The target was phosphoribosylformylglycinamidine synthase from Paulinella, possibly a single domain of it: MTIGIVVFPNSHYDQDVHWALEGCLGIATRFVWYNESNLNGLSAIILSGGLNYSDCLDCKITSRPMPILQGINTFAQLGGKILGICYGFQILTRMRLLPGCLVQNQNLHFICQSSELRVQNTQSSWMKNYISGETISLPIAHQKGRYYCDQDDYKRLKDQGSIVLTYTENLTGSMKGIAGITNTKGNILGLIPHPERACDPITGSIDGRRLLLSLA

The starting design was a 71-residue minibinder: MKEYEEEFKKIKKKEINEETFDEAADLFQKFKKYIEKNSEKYNDEIYDKLVSLRRKILQRLYKIRKELKKQ

Modelled complex:
């Protein structure tokens, strides 16, 4: 069992995922570069992108071939598990694998702190190790972490139980406090907070361990 | 920022053992608090520089933990 850590150009945050999986949890990983498209042999993939990546996706960095996007799409269609964290979540929305988008925080400031979240749904395989309604602490660090989707998408997410995490105190201004969603099939999870930074008391809370262990 | 970089340089030169792990972990936690305390002043460029040092400290923690497991 090997989890793929996807590396985009100018990505700086893949090491937190590596630390959490290999260093804390003992789960084998492989870095997968943006010029690769073959994801065979991987049990799941994680997208953790960099803070500057949204500008690159808009026009400049995506002007070069990125075979990994095709690989991600194929992996998703085959039911492969995909976790997008913060920028990774934004990438998944831009690929239309998840609905909505991440926009600038409501207060217009960079936010970097622990956040308190409520587990809304444990029917998802991603949240199976949590207790429904429990509150957990995960760190956030972003300038564009406010989730938004149109009313049709919101109704669908709500009706399908696809909203798995919400903020108890909505610092970002996310629509309905949404902090984490899945797609209809349930194999793709988008998260604004960073479970990979909550796996060892050294780095913060340990409330992210149960989510990352669901990949094993 | 410079004080954390200097402390990391000192730790990076030390012998790999449990004491050095604890020192690196303490540095990581102090730097994490520093980053959070000043977050309102950041843009992406400033935060990216801070994350670069955070990453180096974390890489060192991983290396030390891996070496200690061989014992």

The binder met the target mainly through its second and third helices. Helix 2 ran past target I202 and T203 toward a strand carrying C112 and Q113. Helix 3 lay along a target helix bearing Q15, D16 and W19, and reached nearby loops at Y13, L51, F110, R197 and D200.

All structures and binding outcomes here were computed, with no experimental measurements behind them. Each candidate was built on the baseline, the best design up to that point. Residues belong to the binder unless marked as the target's.

## Candidate 1: D44E, Y47E, Q59R

In helix 3, D44 touched target L51 and Q59 touched target Q15. Y47 lay against target Y13, F110 and A141 and hydrogen-bonded to target R197. The variant was predicted to be a worse binder than the baseline.

E44 shifted to target Y53 and R59 stayed on target Q15, while E47 retained only target F110. Replacing a well-surrounded aromatic ring with a charge was the likeliest cost.

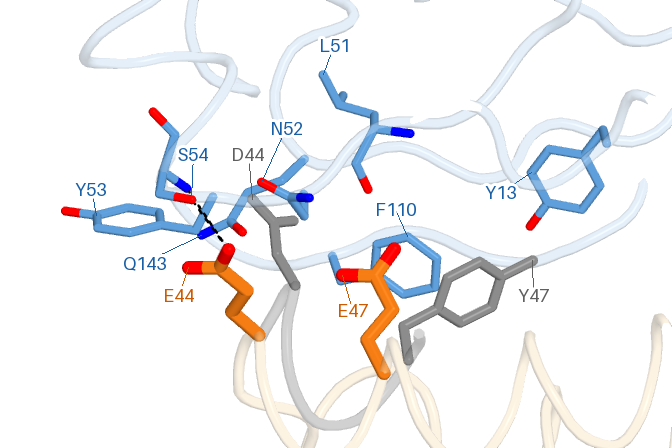
Y47E and D44E near target Y13, L51, Y53 and F110, with old side chains gray, new ones orange and target residues blue. Only one of the repeated predictions is pictured each time, with dashes for its possible hydrogen bonds; the description keeps to bonds found in a majority of the models.

## Candidate 2: F28L, L58I

F28, in helix 2, rested on target I202 and T203, and L58, in helix 3, on target D16 and W19. Per the model, binding moved downward from the baseline.

L28 kept the same partners, but I58 left its own for target T203. Both changes preserved hydrophobicity, so shape probably mattered: leucine is smaller than phenylalanine, and isoleucine branches closer to the backbone than leucine.

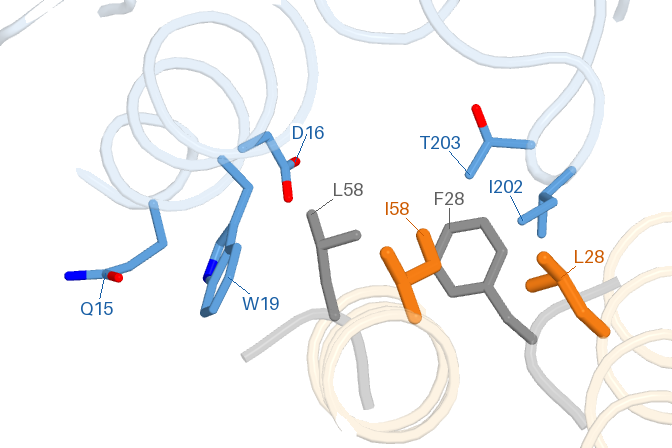
L58I and F28L with target D16, W19, I202 and T203.

## Candidate 3: L58D, R65K

L58 lay against target D16 and W19. Farther along helix 3, R65 touched target W19 and formed a salt bridge with target D200. Predicted affinity stood far below the baseline's.

The model could not place this binder reliably. An aspartate beside target D16 would plausibly be repelled, and lysine might not reproduce arginine's reach and hydrogen bonding.

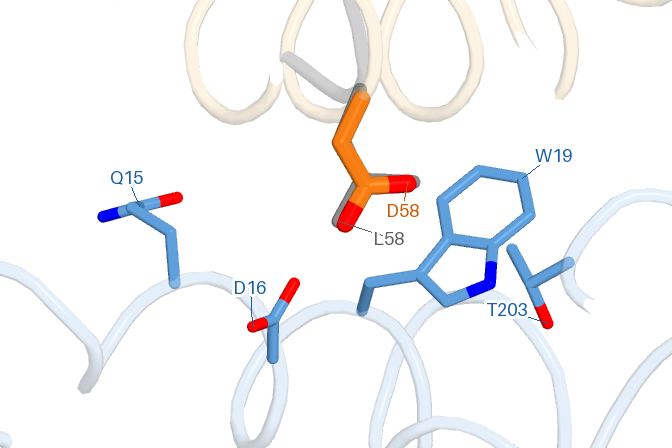
L58D near target Q15, D16 and W19, with the variant laid onto the earlier design's pose.

## Candidate 4: E36L, L58Y

E36, in helix 2, contacted target C112 and Q113, while L58 sat on target D16 and W19. This variant was expected to be a far worse binder than the baseline.

It docked differently, with L36 against target L51 and F110, and Y58 touching and hydrogen-bonding to target Q15, H18 and W19. Tyrosine may have been too bulky for the original fit, although E36L could also have driven the shift.

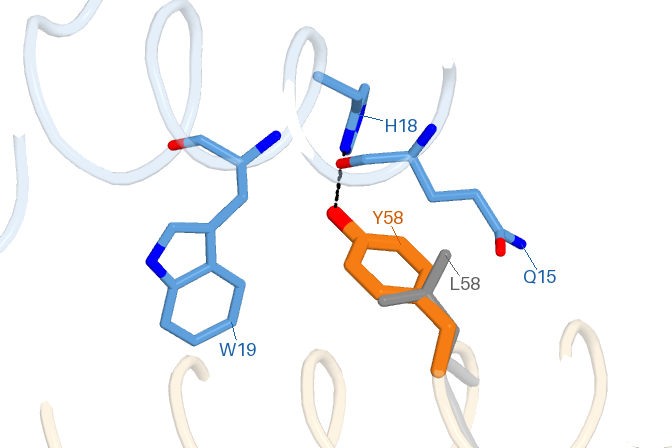
L58Y with target Q15, H18 and W19, with the old binder laid onto the new pose.

## Candidate 5: A25K, Q29Y, R65E

In helix 2, A25 grazed target I202 and Q29 hydrogen-bonded to that residue's backbone. R65 touched target W19 and paired with target D200. Modelled binding dropped far below the baseline.

No dependable docking arrangement emerged. R65E probably turned an attraction into a repulsion, and the larger residues at 25 and 29 may have crowded target I202.

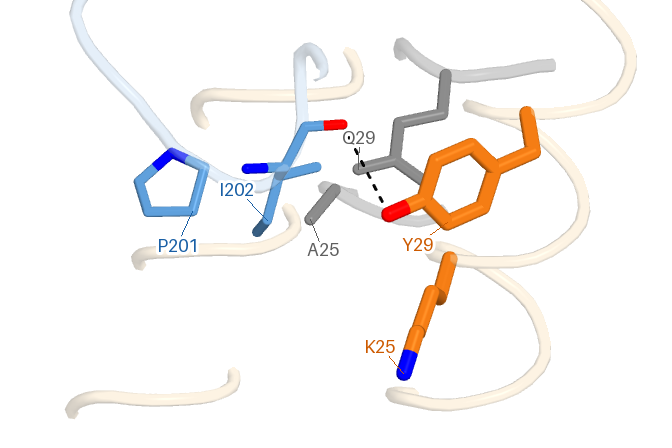
Q29Y and A25K beside target P201 and I202.

## Candidate 6: V51H, Q59W

Both positions lay in helix 3, where V51 touched target Y13 and Q59 touched target Q15. Computed affinity stood far above the baseline's, and this candidate became the new baseline.

H51 kept target Y13, reached target R197 and hydrogen-bonded to target D16, while W59 settled against target W19. R54 lost its salt bridge to target D16 but also its unfavorable closeness to target R197. Histidine offers both a ring and hydrogen bonding, which likely suited this mixed aromatic and charged patch, and tryptophan supplied a broad nonpolar face. Neither change was tested alone.

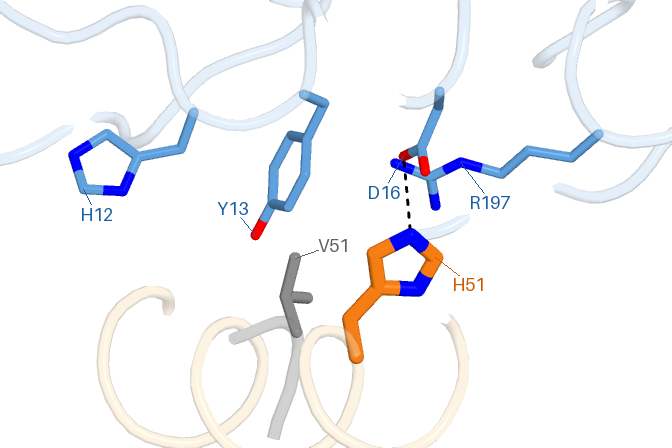
V51H among target H12, Y13, D16 and R197.

## Candidate 7: S39A, E40P, D44E

Near the end of helix 2, S39 touched target C112 and E40 touched target H109. D44 lay against target N52, hydrogen-bonding to its backbone. The variant was predicted to be about as good a binder as the baseline, and was not kept.

A39 added target F110, P40 made a backbone hydrogen bond to target H109, and E44 reached target F110 and the backbone of target Q143. These contacts apparently offered little over those they replaced.

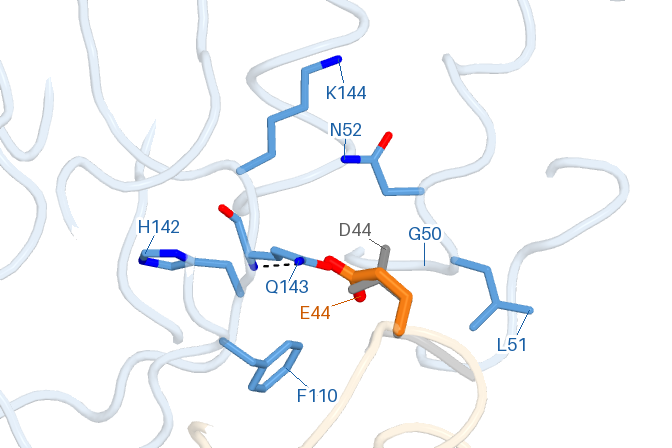
D44E near target N52, F110 and Q143.

## Candidate 8: K32Q, R54L

K32 in helix 2 and R54 in helix 3 each only brushed target T203. Per the model, binding moved neither up nor down appreciably, so the baseline stayed.

Q32 remained marginal, L54 had no lasting partner, and Q29 lost its hydrogen bond to target I202. Neither positive charge appeared important in this baseline.

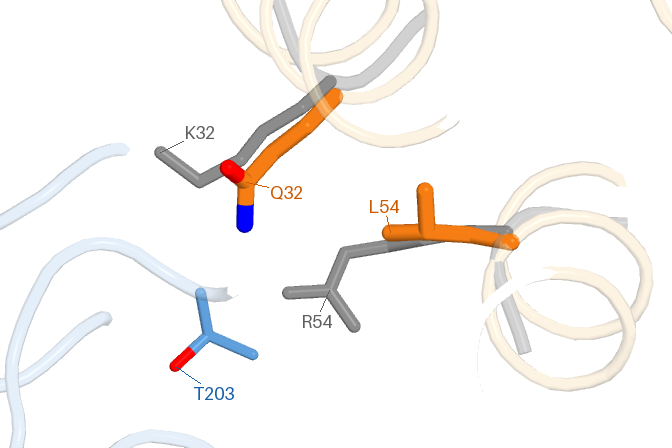
K32Q and R54L near target T203.

## Candidate 9: D44E, R65E

D44 hydrogen-bonded to the backbone of target N52, and R65 formed its salt bridge with target D200. Predicted affinity stood far below the baseline's.

E44 moved to target F110 and Q143, much as in candidate 7, while E65 made no persistent contact. Since D44E had been tolerated in that candidate, the charge reversal facing target D200 was the stronger suspect.

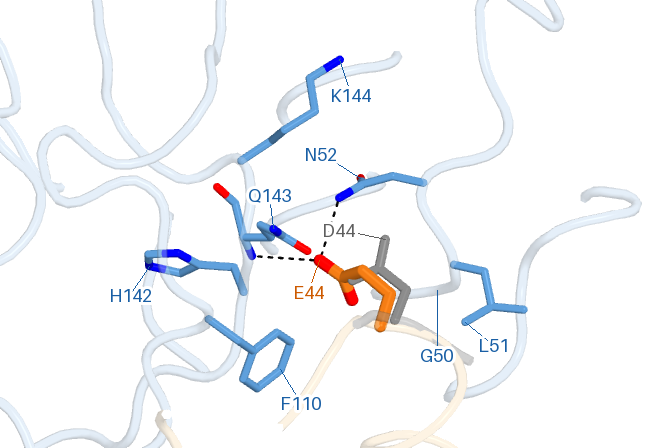
D44E with target N52, F110 and Q143.

## Candidate 10: D48E, R55K

In helix 3, D48 hydrogen-bonded to target Y13 and touched target L51, while R55 formed a salt bridge with target D16. The model made this variant a worse binder than the baseline.

E48 instead touched target H12, and K55 touched target Q15. R54 took over the pairing with target D16 but again came close to the positive target R197. Both changes conserved charge, suggesting that side-chain length and geometry mattered here.

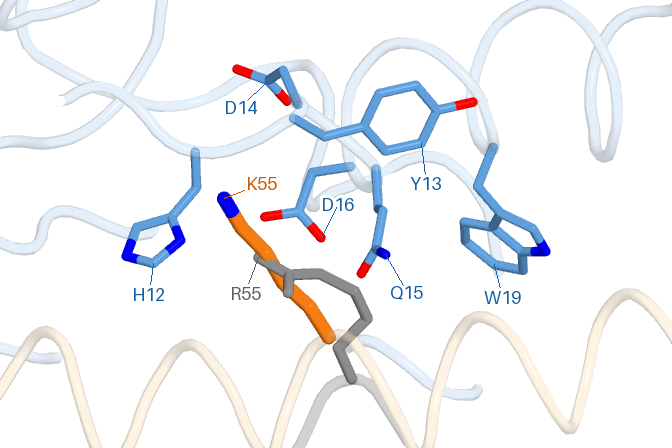
R55K near target Y13, Q15 and D16.

## Candidate 11: S39A, L61V, Y62A

S39 touched target C112. Late in helix 3, L61 lay against target I202, and Y62 against target D200 and I202. Modelled binding moved upward, and this candidate became the baseline.

A39 stayed on target C112, V61 and A62 barely reached the target, and L58 gained contact with target W19. S39A had brought no gain as part of candidate 7, so perhaps the smaller residues at 61 and 62 let the helix seat better. The contacts alone did not settle this.

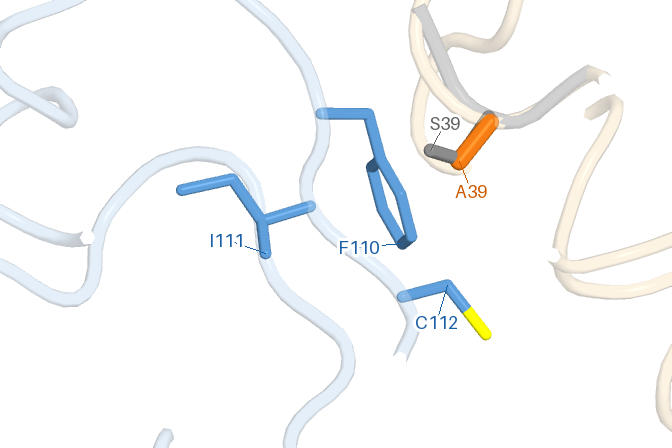
S39A beside target F110, I111 and C112.

## Candidate 12: Q29K, D44E, W59M

Q29 hydrogen-bonded to the backbone of target I202, D44 now touched target L51, and W59 covered target Q15 and W19. Computed affinity stood roughly level with that of the baseline, which was retained.

K29 touched target I202 without the hydrogen bond, E44 hydrogen-bonded to target Y87 and the backbone of target Q143, and M59 kept target W19. Methionine may have supplied enough nonpolar surface, or gains elsewhere may have masked a loss.

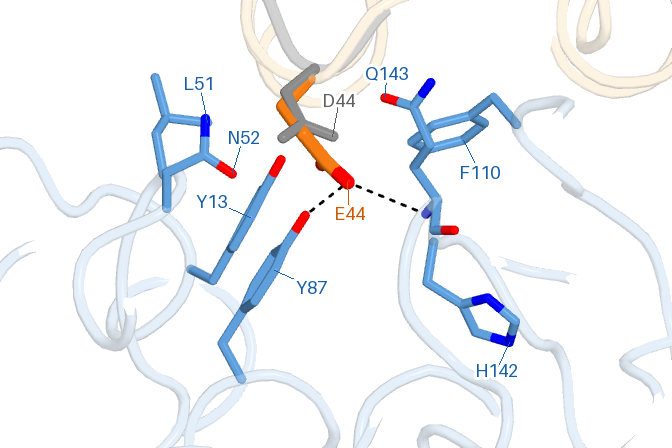
D44E among target L51, Y87, F110 and Q143.

## Candidate 13: K32R, E40P, R54L

K32 skimmed target S114 and T203, E40 touched target H109, and R54 just reached target T203. The variant was expected to bind about as well as the baseline, and was set aside.

R32 hydrogen-bonded to the backbone of target T203, P40 again bonded through its backbone to target H109, and L54 had no regular partner. Such peripheral hydrogen bonds may gain little because they compete with water.

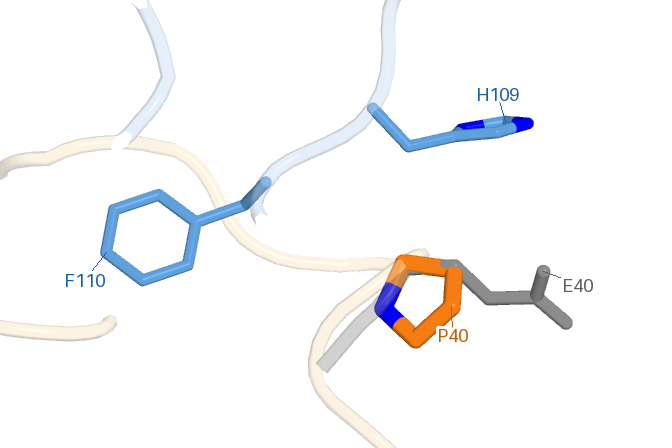
E40P beside target H109 and F110.

## Candidate 14: E40H, D44E, H51Y

E40 touched target H109 and D44 touched target L51. H51 lay against target Y13 and R197 and hydrogen-bonded to target D16. Per the model, binding barely moved, and the baseline was unchanged.

H40 stayed on target H109 and E44 bonded to target Y87. Y51 kept histidine's partners and added a hydrogen bond to target R197, suggesting that either polar ring could serve here.

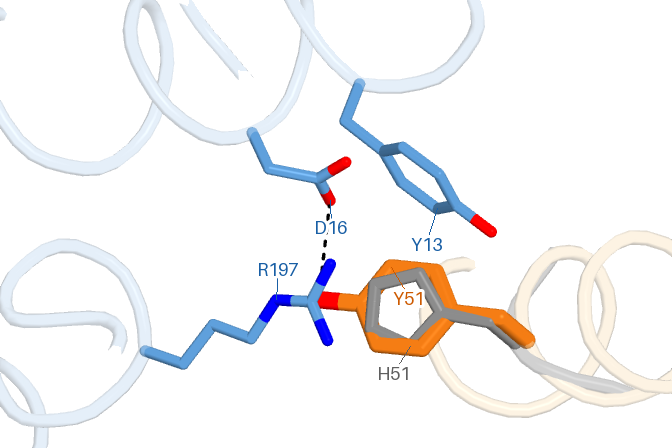
H51Y with target Y13, D16 and R197.

## Candidate 15: F28E, E45L

F28 rested on target I202 and T203, whereas E45, early in helix 3, had no consistent contact. Predicted affinity stood below the baseline's.

L45 picked up target Y53, but E28 scarcely reached target I202. A carboxylate was probably a poor replacement for a ring covering this largely nonpolar spot.

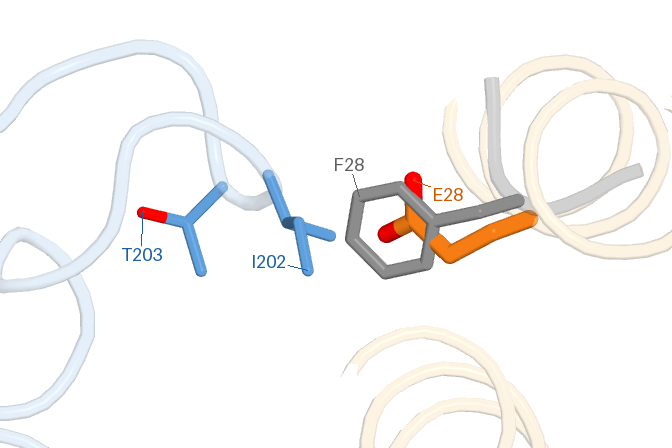
F28E near target I202 and T203.

## Candidate 16: F28Y, R54Y

F28 covered target I202 and T203, and R54 lay at the fringe of target T203. The model rated this variant about as good a binder as the baseline, and it was not adopted.

Y28 kept both partners and Y54 remained marginal. Alongside the leucine and glutamate variants, this pointed to the aromatic ring as the useful feature at 28.

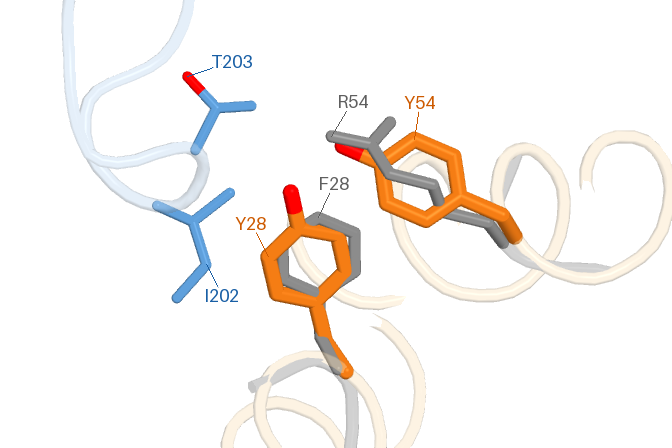
F28Y and R54Y with target I202 and T203.

## Candidate 17: D44E, L58R

D44 touched target L51, and L58 lay against target W19 and T203. Modelled binding moved downward from the baseline.

E44 made only glancing contacts. R58 kept leucine's partners and added a salt bridge to target D16, while R54 came close to target R197. Partly burying a charge may have cost more than the bridge returned, consistent with a preference for leucine's compact nonpolar shape.

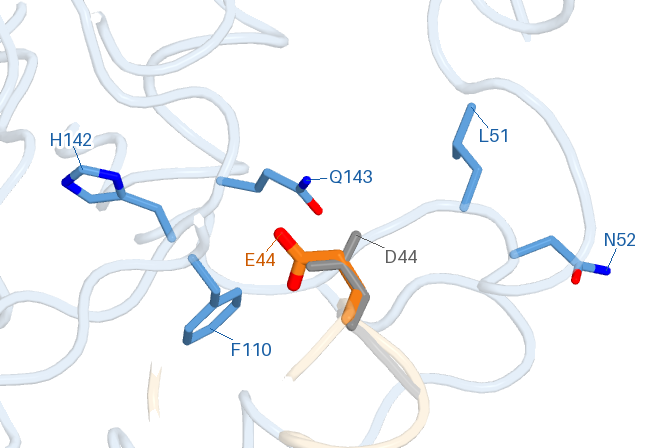
D44E near target L51, F110, H142 and Q143.

## The final design and its target

The best design was candidate 11, carrying S39A, V51H, Q59W, L61V and Y62A. It had a confidently modelled interface and was predicted to bind far better than the starting design.

Its sequence was: MKEYEEEFKKIKKKEINEETFDEAADLFQKFKKYIEKNAEKYNDEIYDKLHSLRRKILWRVAKIRKELKKQ

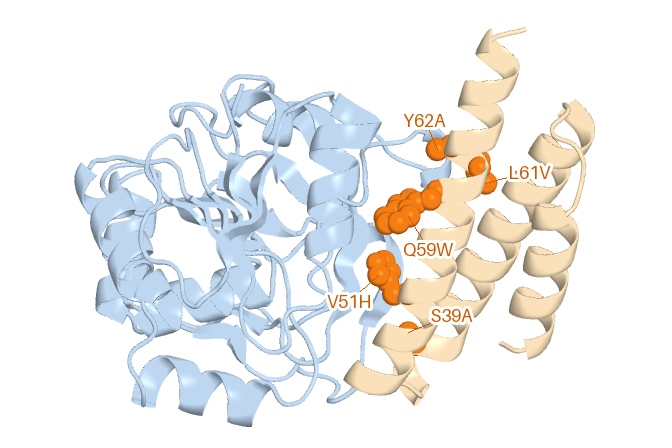
The whole final complex, with the target pale blue, the binder pale orange and side chains that differ from the start as orange spheres.

Because changes always came in groups, preferences at single positions remain inferences. The predictions favored a nonpolar framework: phenylalanine or tyrosine at 28 against target I202 and T203, tyrosine at 47 against target F110 and A141, leucine at 58 against target W19, and tryptophan or perhaps methionine at 59 beside it.

Around that framework, they favored a hydrogen-bonding ring at 51 among target Y13, D16 and R197, aspartate at 48 for target Y13, and arginines at 55 and 65 for target D16 and D200. Small residues suited 61 and 62, while 32, 40, 44 and 54 appeared tolerant.

The changes to avoid, by these predictions, were acidic residues at 28, 47, 58 or 65, any of the tested replacements for L58, and lysine in place of either salt-bridging arginine.